Designing an antibody against a DUF1844 protein

The target was a DUF1844 domain-containing protein from unclassified Theionarchaea, or possibly one domain of it. Its binding site was a largely nonpolar helical surface beside a loop rich in glycine and acidic residues.

Target sequence: MSEESTEPVMDFSIYVLNLVTAALYAFGDLGDEKEKDINTAKSIIDILTMLKEKTKGNLTPEEKKILSESIHDMQMRYLKEIKYL

Starting antibody Fv, heavy and light variable domains: VH: QVQLVQSGAEVKKPGSSVKVSCKASGGSINRYFSSWVRQAPGQGLEWMGWILALADMTNYAQKFQGRVIITADESSNTAYMELNSLKSEDTAVYYCAKGSVSPVDDNPLVYTLSLDIWGQGTMVTVSS VL: DIVLTQTPLSLPVSLGDQASISCRSSQSHVYGNGKMVVHWYLQKPGQSPKLLIYKTSNRASGVPDRFSGSGSGTDFTLKISRVEAEDLGVYFCSQSFVTQPITFGAGTKLELK

A model of the two together, with the target as the first chain:
Amino acid sequence: MSEESTEPVMDFSIYVLNLVTAALYAFGDLGDEKEKDINTAKSIIDILTMLKEKTKGNLTPEEKKILSESIHDMQMRYLKEIKYL
Amino acid sequence: QVQLVQSGAEVKKPGSSVKVSCKASGGSINRYFSSWVRQAPGQGLEWMGWILALADMTNYAQKFQGRVIITADESSNTAYMELNSLKSEDTAVYYCAKGSVSPVDDNPLVYTLSLDIWGQGTMVTVSS
Amino acid sequence: DIVLTQTPLSLPVSLGDQASISCRSSQSHVYGNGKMVVHWYLQKPGQSPKLLIYKTSNRASGVPDRFSGSGSGTDFTLKISRVEAEDLGVYFCSQSFVTQPITFGAGTKLELK
Repeated sequence: MSEESTEPVMDFSIYVLNLVTAALYAFGDLGDEKEKDINTAKSIIDILTMLKEKTKGNLTPEEKKILSESIHDMQMRYLKEIKYL
Repeated sequence: QVQLVQSGAEVKKPGSSVKVSCKASGGSINRYFSSWVRQAPGQGLEWMGWILALADMTNYAQKFQGRVIITADESSNTAYMELNSLKSEDTAVYYCAKGSVSPVDDNPLVYTLSLDIWGQGTMVTVSS
Repeated sequence: DIVLTQTPLSLPVSLGDQASISCRSSQSHVYGNGKMVVHWYLQKPGQSPKLLIYKTSNRASGVPDRFSGSGSGTDFTLKISRVEAEDLGVYFCSQSFVTQPITFGAGTKLELK
């Protein structure tokens, strides 16, 4: 049951954006290059991947596209980080 | 140090569109949210929307949903705001601003944006 | 949308006075159990706004220590310990979260008596 009467309403795409923001921040991409938290970034990718599985068959085409592209982009960013030259 | 330089003033007729550019130097637009805020003469600040260029994700204020398109071009390090179906009440100075993200209380799910660098503003006048 | 109510809307001062500006939020939290924070901007005539205070109490780079921010819950305050001529202008509070529309207070004009 929704609790929308006391909190801002948030759609699925905005939630995905928030998780992408958190992952990029953990990678150190949104700000100074100081501390990176790659474990947190990886955990967020795992959360996005779990959301993809749990929402299968229940997303609009746009929501599905945003989620799939976000996972792909974050996984590629993670691979870049661990395959450091 | 990021600097934001906007395109020049425009005079537009009702029903037309305007596209304002915001070129960044001293840093990549991929490292922050590009936000757009307008100010009608003698009025306060009104947020229109932002783009996170790195992820190609946008959010628009409800008032402008369907009329505003915010984009970014990574190769030119430039953000754009297009406002369609202009009306006289759209006469305003349009600002782009760098939205710097940080967590609130170290909460990994709550992020705030401070608008720490602003462009010089672009006056858009809508008159017949 | 989260509404921010600023008081006063006009604040006449003499140079050297202490000034205090209030910003009250319609909500004490945002989604995700996030506590409300506000940012403060100064706009001088004919200029773009400039960030003064972010996350309620942190001074932006280059902002003198006579500016301080405080608050929690729904009530937030900007204080200027000794007003200088360069401090005159319009002060806006703002809330801005990735998951919410950005909103601004109506502004407080700090002006000479």

Numbering runs sequentially along each chain. Antibody residues are labelled heavy or light, and all others belong to the target. Every structure and outcome here was computed by modelling the complex and assessing its interface, not measured.

1. The first round made heavy L54G, removing a CDR-H2 side chain that rested against target Leu24. The result was a predicted loss of affinity. Glycine made no lasting contact, and heavy Met57 slipped off Val20, suggesting that a side chain here helped support the neighbouring packing. The edit was dropped.

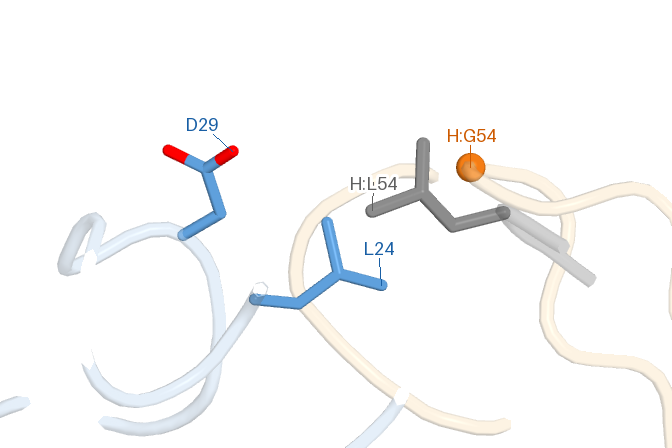
Heavy L54G near target Leu24 and Asp29, with the old residue in gray, the new in orange and the target's in blue. In every panel, a dashed line is a polar contact in that particular model; some don't hold up in repeat predictions, and the text doesn't count them.

2. Heavy Y32R and A55N were combined with light Y31F. The old heavy residues grazed Leu30 and Val20, respectively, while light Tyr31 lay against Met10 and Tyr15. The variant was predicted to bind far more weakly than the start. Heavy Arg32 formed a salt bridge with Asp32, but light Phe31 lost Tyr15 and the antibody shifted. Heavy Arg31 gave up hydrogen bonds to the Gly28 and Asp29 backbone and neared the like-charged Arg77, which may have outweighed any new attraction.

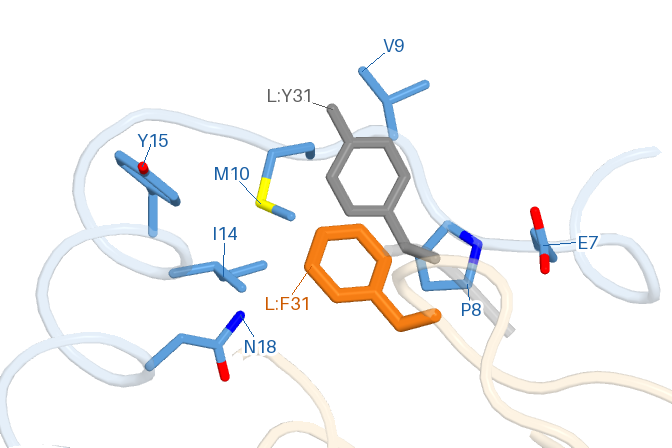
Light Y31F beside target Met10, Ile14, Tyr15 and Asn18.

3. Heavy R31L replaced the CDR-H1 arginine that hydrogen-bonded to the backbone of Gly28, Asp29 and Gly31. This was expected to reduce affinity greatly. Leucine still leaned on Asp29, but its side chain cannot donate hydrogen bonds, which probably loosened the hold on the loop.

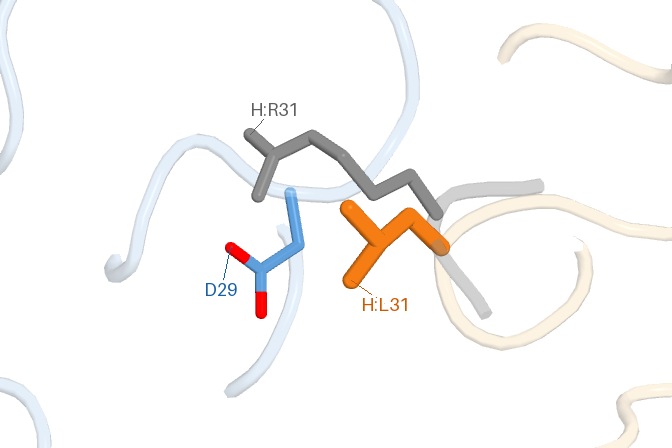
Heavy R31L at target Asp29, with the old binder laid onto the new pose.

4. Heavy R31Y exchanged the same loop-binding arginine for tyrosine. A predicted loss followed, and the start remained the best design so far. The ring contacted Leu24 and Asp29 without the backbone hydrogen bonds, so added packing apparently compensated only in part.

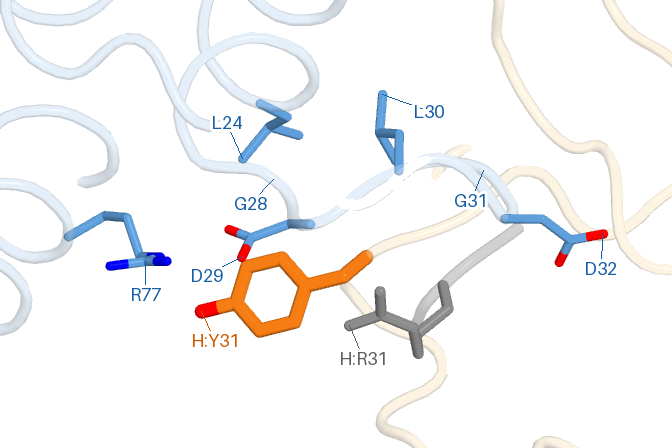
Heavy R31Y with target Leu24, Arg77 and the loop from Gly28 to Asp32.

5. This round joined heavy F33H and A55Y with light Y31V. Heavy Phe33 had contacted Thr21, heavy Ala55 had brushed Val20, and light Tyr31 had met Met10 and Tyr15. The combination was predicted to bind more weakly. The histidine reached Leu30, the tyrosine Asp73 and Met74, and the valine Pro8 and Met10, while heavy Leu54 left Leu24. The new contacts may have been worth less than those surrendered, though no single edit could be blamed.

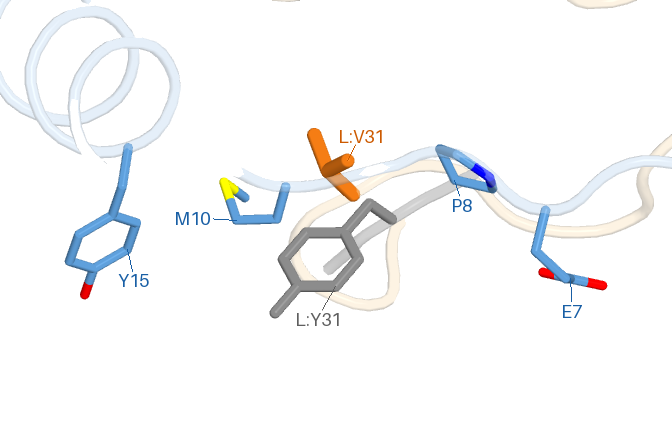
Light Y31V among target Glu7, Pro8, Met10 and Tyr15.

6. Heavy L109Y changed a CDR-H3 residue that held Asn18 through a backbone hydrogen bond. The edit was expected to enhance affinity and was carried forward. Tyrosine kept that bond and also settled against Leu19, Ile44 and Ile47. Its larger ring probably covered a nonpolar patch that leucine had left unused.

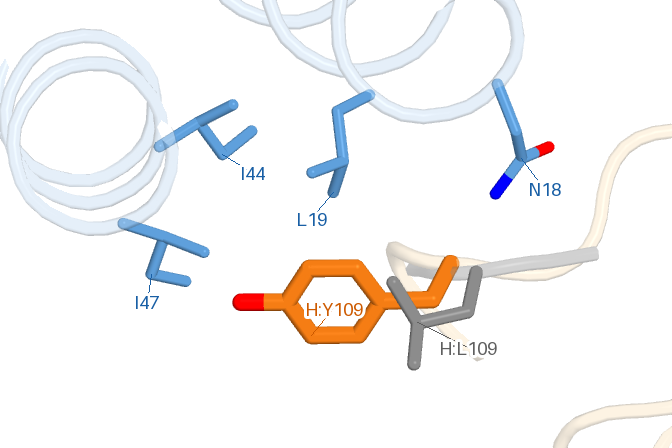
Heavy L109Y with target Asn18, Leu19, Ile44 and Ile47.

7. On this new background, heavy F33V shortened the CDR-H1 side chain lying against Thr21. Predicted affinity was about the same, and the edit was not adopted. Valine had no persistent target contact, implying that the ring had contributed little.

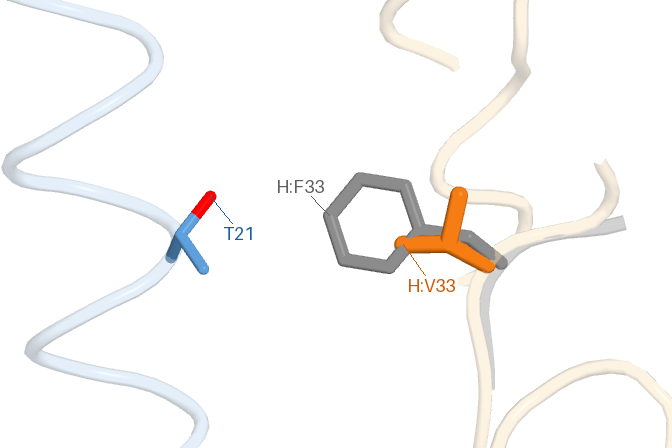
Heavy F33V beside target Thr21.

8. Heavy L52I and M57V came with light V98E. Heavy Leu52 had touched Leu30, heavy Met57 had touched Leu17 and Val20, and light Val98 had touched Leu17 and Thr21. The predicted loss was large. The glutamate hydrogen-bonded to Asn18, but heavy Tyr109 lost its own bond there, heavy Ile52 only skimmed the target, and heavy Val57 missed Val20. Heavy Trp50 also left Leu17, so eroded nonpolar packing was a plausible shared cause.

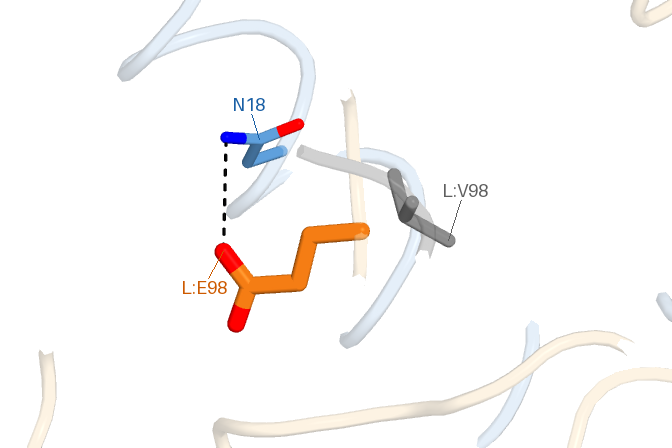
Light V98E at target Asn18, with the old binder laid onto the new pose.

9. Heavy R31H, Y32L and P103Y altered the arginine bonded to the loop, the tyrosine grazing Leu30 and the proline against Tyr25. Together they were expected to reduce affinity sharply. The model could not place this variant reliably, so its contacts offered no explanation.

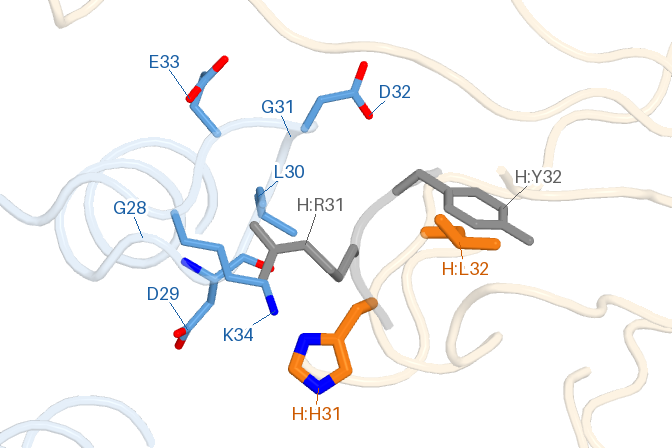
Heavy R31H and Y32L by target Gly28 to Lys34, with the variant laid onto the earlier design's pose.

10. Heavy Y111R replaced a CDR-H3 ring that sat against Ala22 and Tyr25. The variant was predicted to bind more weakly than the best design so far. Arginine retained only Tyr25, and its charged tip was probably ill suited to the small nonpolar surface at Ala22.

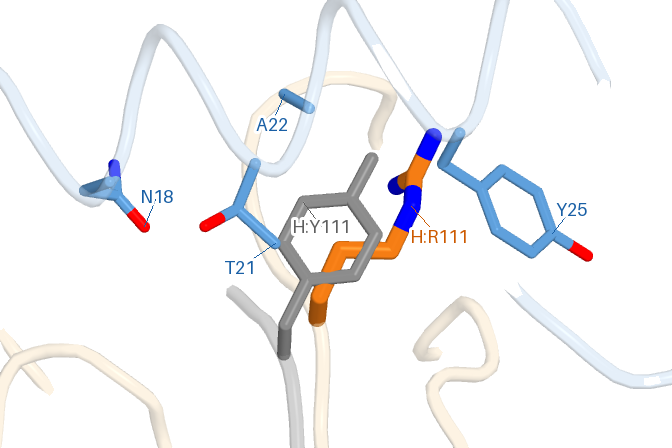
Heavy Y111R facing target Asn18, Thr21, Ala22 and Tyr25.

11. Heavy Y32R was now made alone, at the tyrosine that lightly touched Leu30. It brought a large predicted loss. Arginine again paired with Asp32, while heavy Tyr109 lost Ile47 and heavy Phe33 moved from Thr21 to Leu30. These changes did not clearly explain the size of the effect, although a salt bridge may fail to repay the cost of stripping water from its charges.

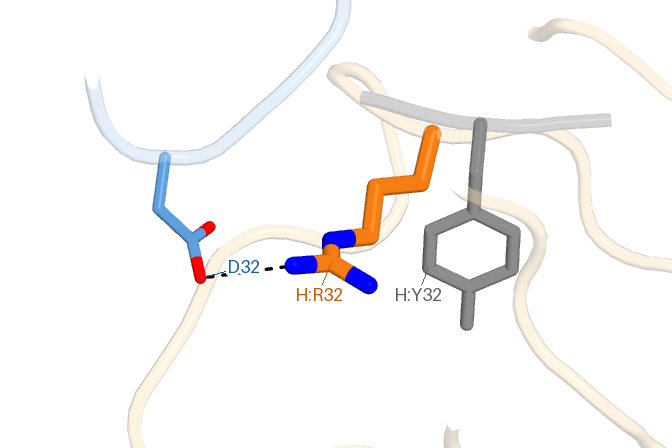
Heavy Y32R beside target Asp32.

12. Heavy R31K and Y32Q, at the positions gripping the loop and brushing Leu30, accompanied light V98L, where valine met Leu17 and Thr21. Much weaker binding was predicted. Lysine made only glancing loop contacts, glutamine had no stable partner, and leucine kept just Thr21. The edits were not separated, but positive charge alone seemed unable to reproduce arginine's hydrogen bonding.

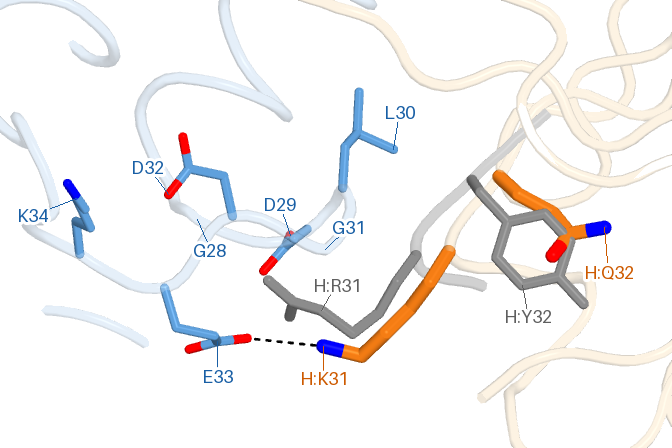
Heavy R31K and Y32Q along the target stretch from Gly28 to Lys34.

13. Heavy Y111L returned to the tyrosine against Ala22 and Tyr25. This variant was predicted to bind more tightly and became the best design so far. Leucine nestled against Thr21 and Ala22, while heavy Val101 gained Thr21 and heavy Pro108 reached Thr40. A compact nonpolar side chain probably let CDR-H3 sit more snugly than either tyrosine or arginine did.

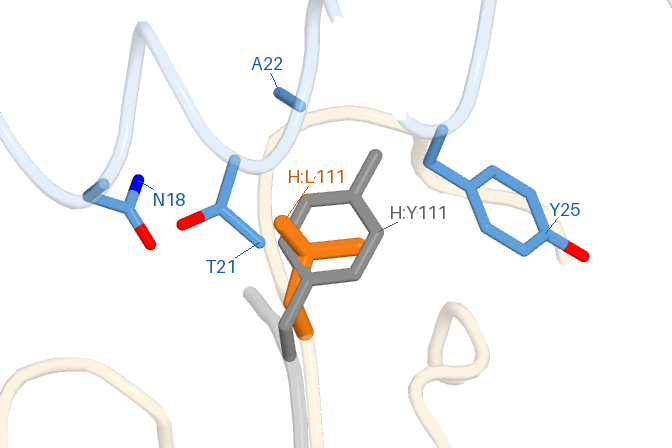
Heavy Y111L facing target Asn18, Thr21, Ala22 and Tyr25.

14. Heavy F33V and L54N were combined with light G34A. The old heavy residues contacted Thr21 and Leu24, respectively, whereas light Gly34 had no regular partner. The outcome was a predicted gain, and all three edits were kept. Asparagine maintained the Leu24 contact, and neither valine nor alanine engaged the target steadily. Heavy Leu52 added Thr21 and Leu24, and heavy Asn59 reached Leu17, so the set may have acted by letting CDR-H2 repack.

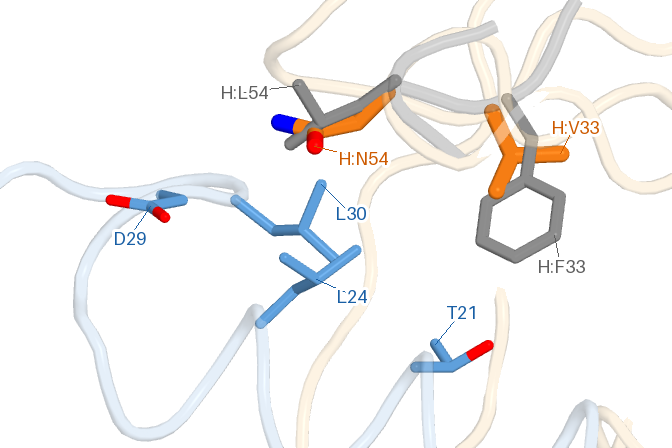
Heavy L54N and F33V near target Thr21, Leu24, Asp29 and Leu30.

15. Heavy M57P replaced the CDR-H2 methionine spanning Leu17 and Val20. It was expected to reduce affinity greatly and was discarded. Proline reached only Leu17, while heavy Asn54 lost Leu24 and heavy Asn59 lost Leu17. Its short reach and constrained backbone probably disturbed this part of the antibody.

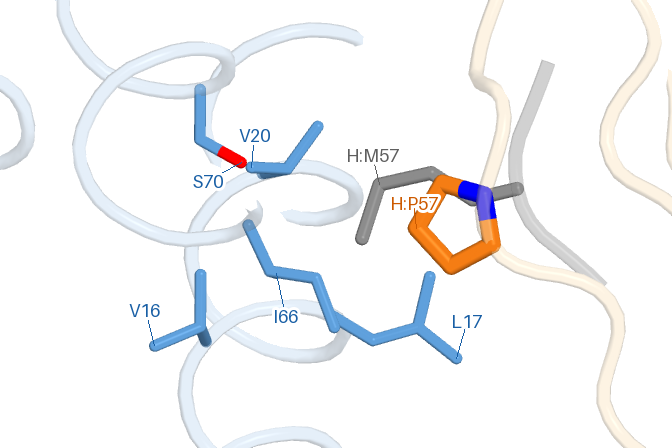
Heavy M57P with target Val16, Leu17, Val20, Ile66 and Ser70.

16. Heavy S102N changed a CDR-H3 serine that just brushed Tyr25. Predicted affinity was essentially unchanged, and serine stayed. Asparagine found no lasting contact, suggesting a peripheral position.

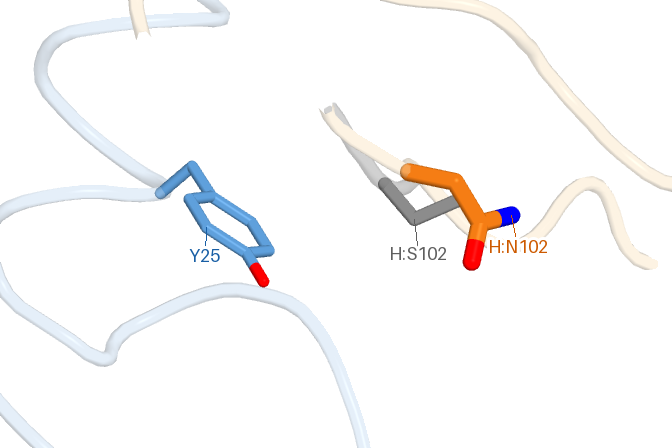
Heavy S102N beside target Tyr25.

The best design overall came from round 14 and carried heavy F33V, L54N, L109Y and Y111L with light G34A. It was predicted to bind far more tightly than the start, through a confidently modelled interface.

Final sequence: VH: QVQLVQSGAEVKKPGSSVKVSCKASGGSINRYVSSWVRQAPGQGLEWMGWILANADMTNYAQKFQGRVIITADESSNTAYMELNSLKSEDTAVYYCAKGSVSPVDDNPYVLTLSLDIWGQGTMVTVSS VL: DIVLTQTPLSLPVSLGDQASISCRSSQSHVYGNAKMVVHWYLQKPGQSPKLLIYKTSNRASGVPDRFSGSGSGTDFTLKISRVEAEDLGVYFCSQSFVTQPITFGAGTKLELK

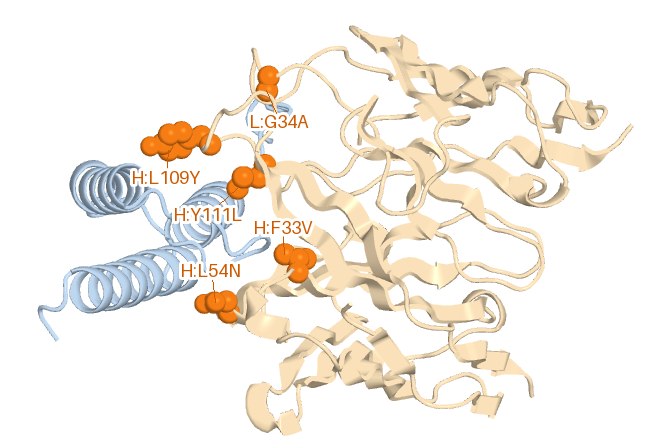
The whole final complex, with the target in pale blue, the binder in pale orange and side chains that differ from the start as orange spheres.

Against this target, the predictions favor hydrogen bonds to the acidic loop's backbone combined with close packing on the helices. Arginine at heavy 31 supplies those bonds. On the helices, they favor an aromatic ring at heavy 109 for Leu19, Ile44 and Ile47, a compact nonpolar residue at heavy 111 for Thr21 and Ala22, and a long, flexible one at heavy 57 for Leu17 and Val20. Heavy 54 appears to need a side chain that reaches Leu24, whereas heavy 33 and 102 tolerate some change. The choices to avoid are replacing heavy Arg31 or placing arginine at heavy 32 or 111, glycine at heavy 54, or proline at heavy 57.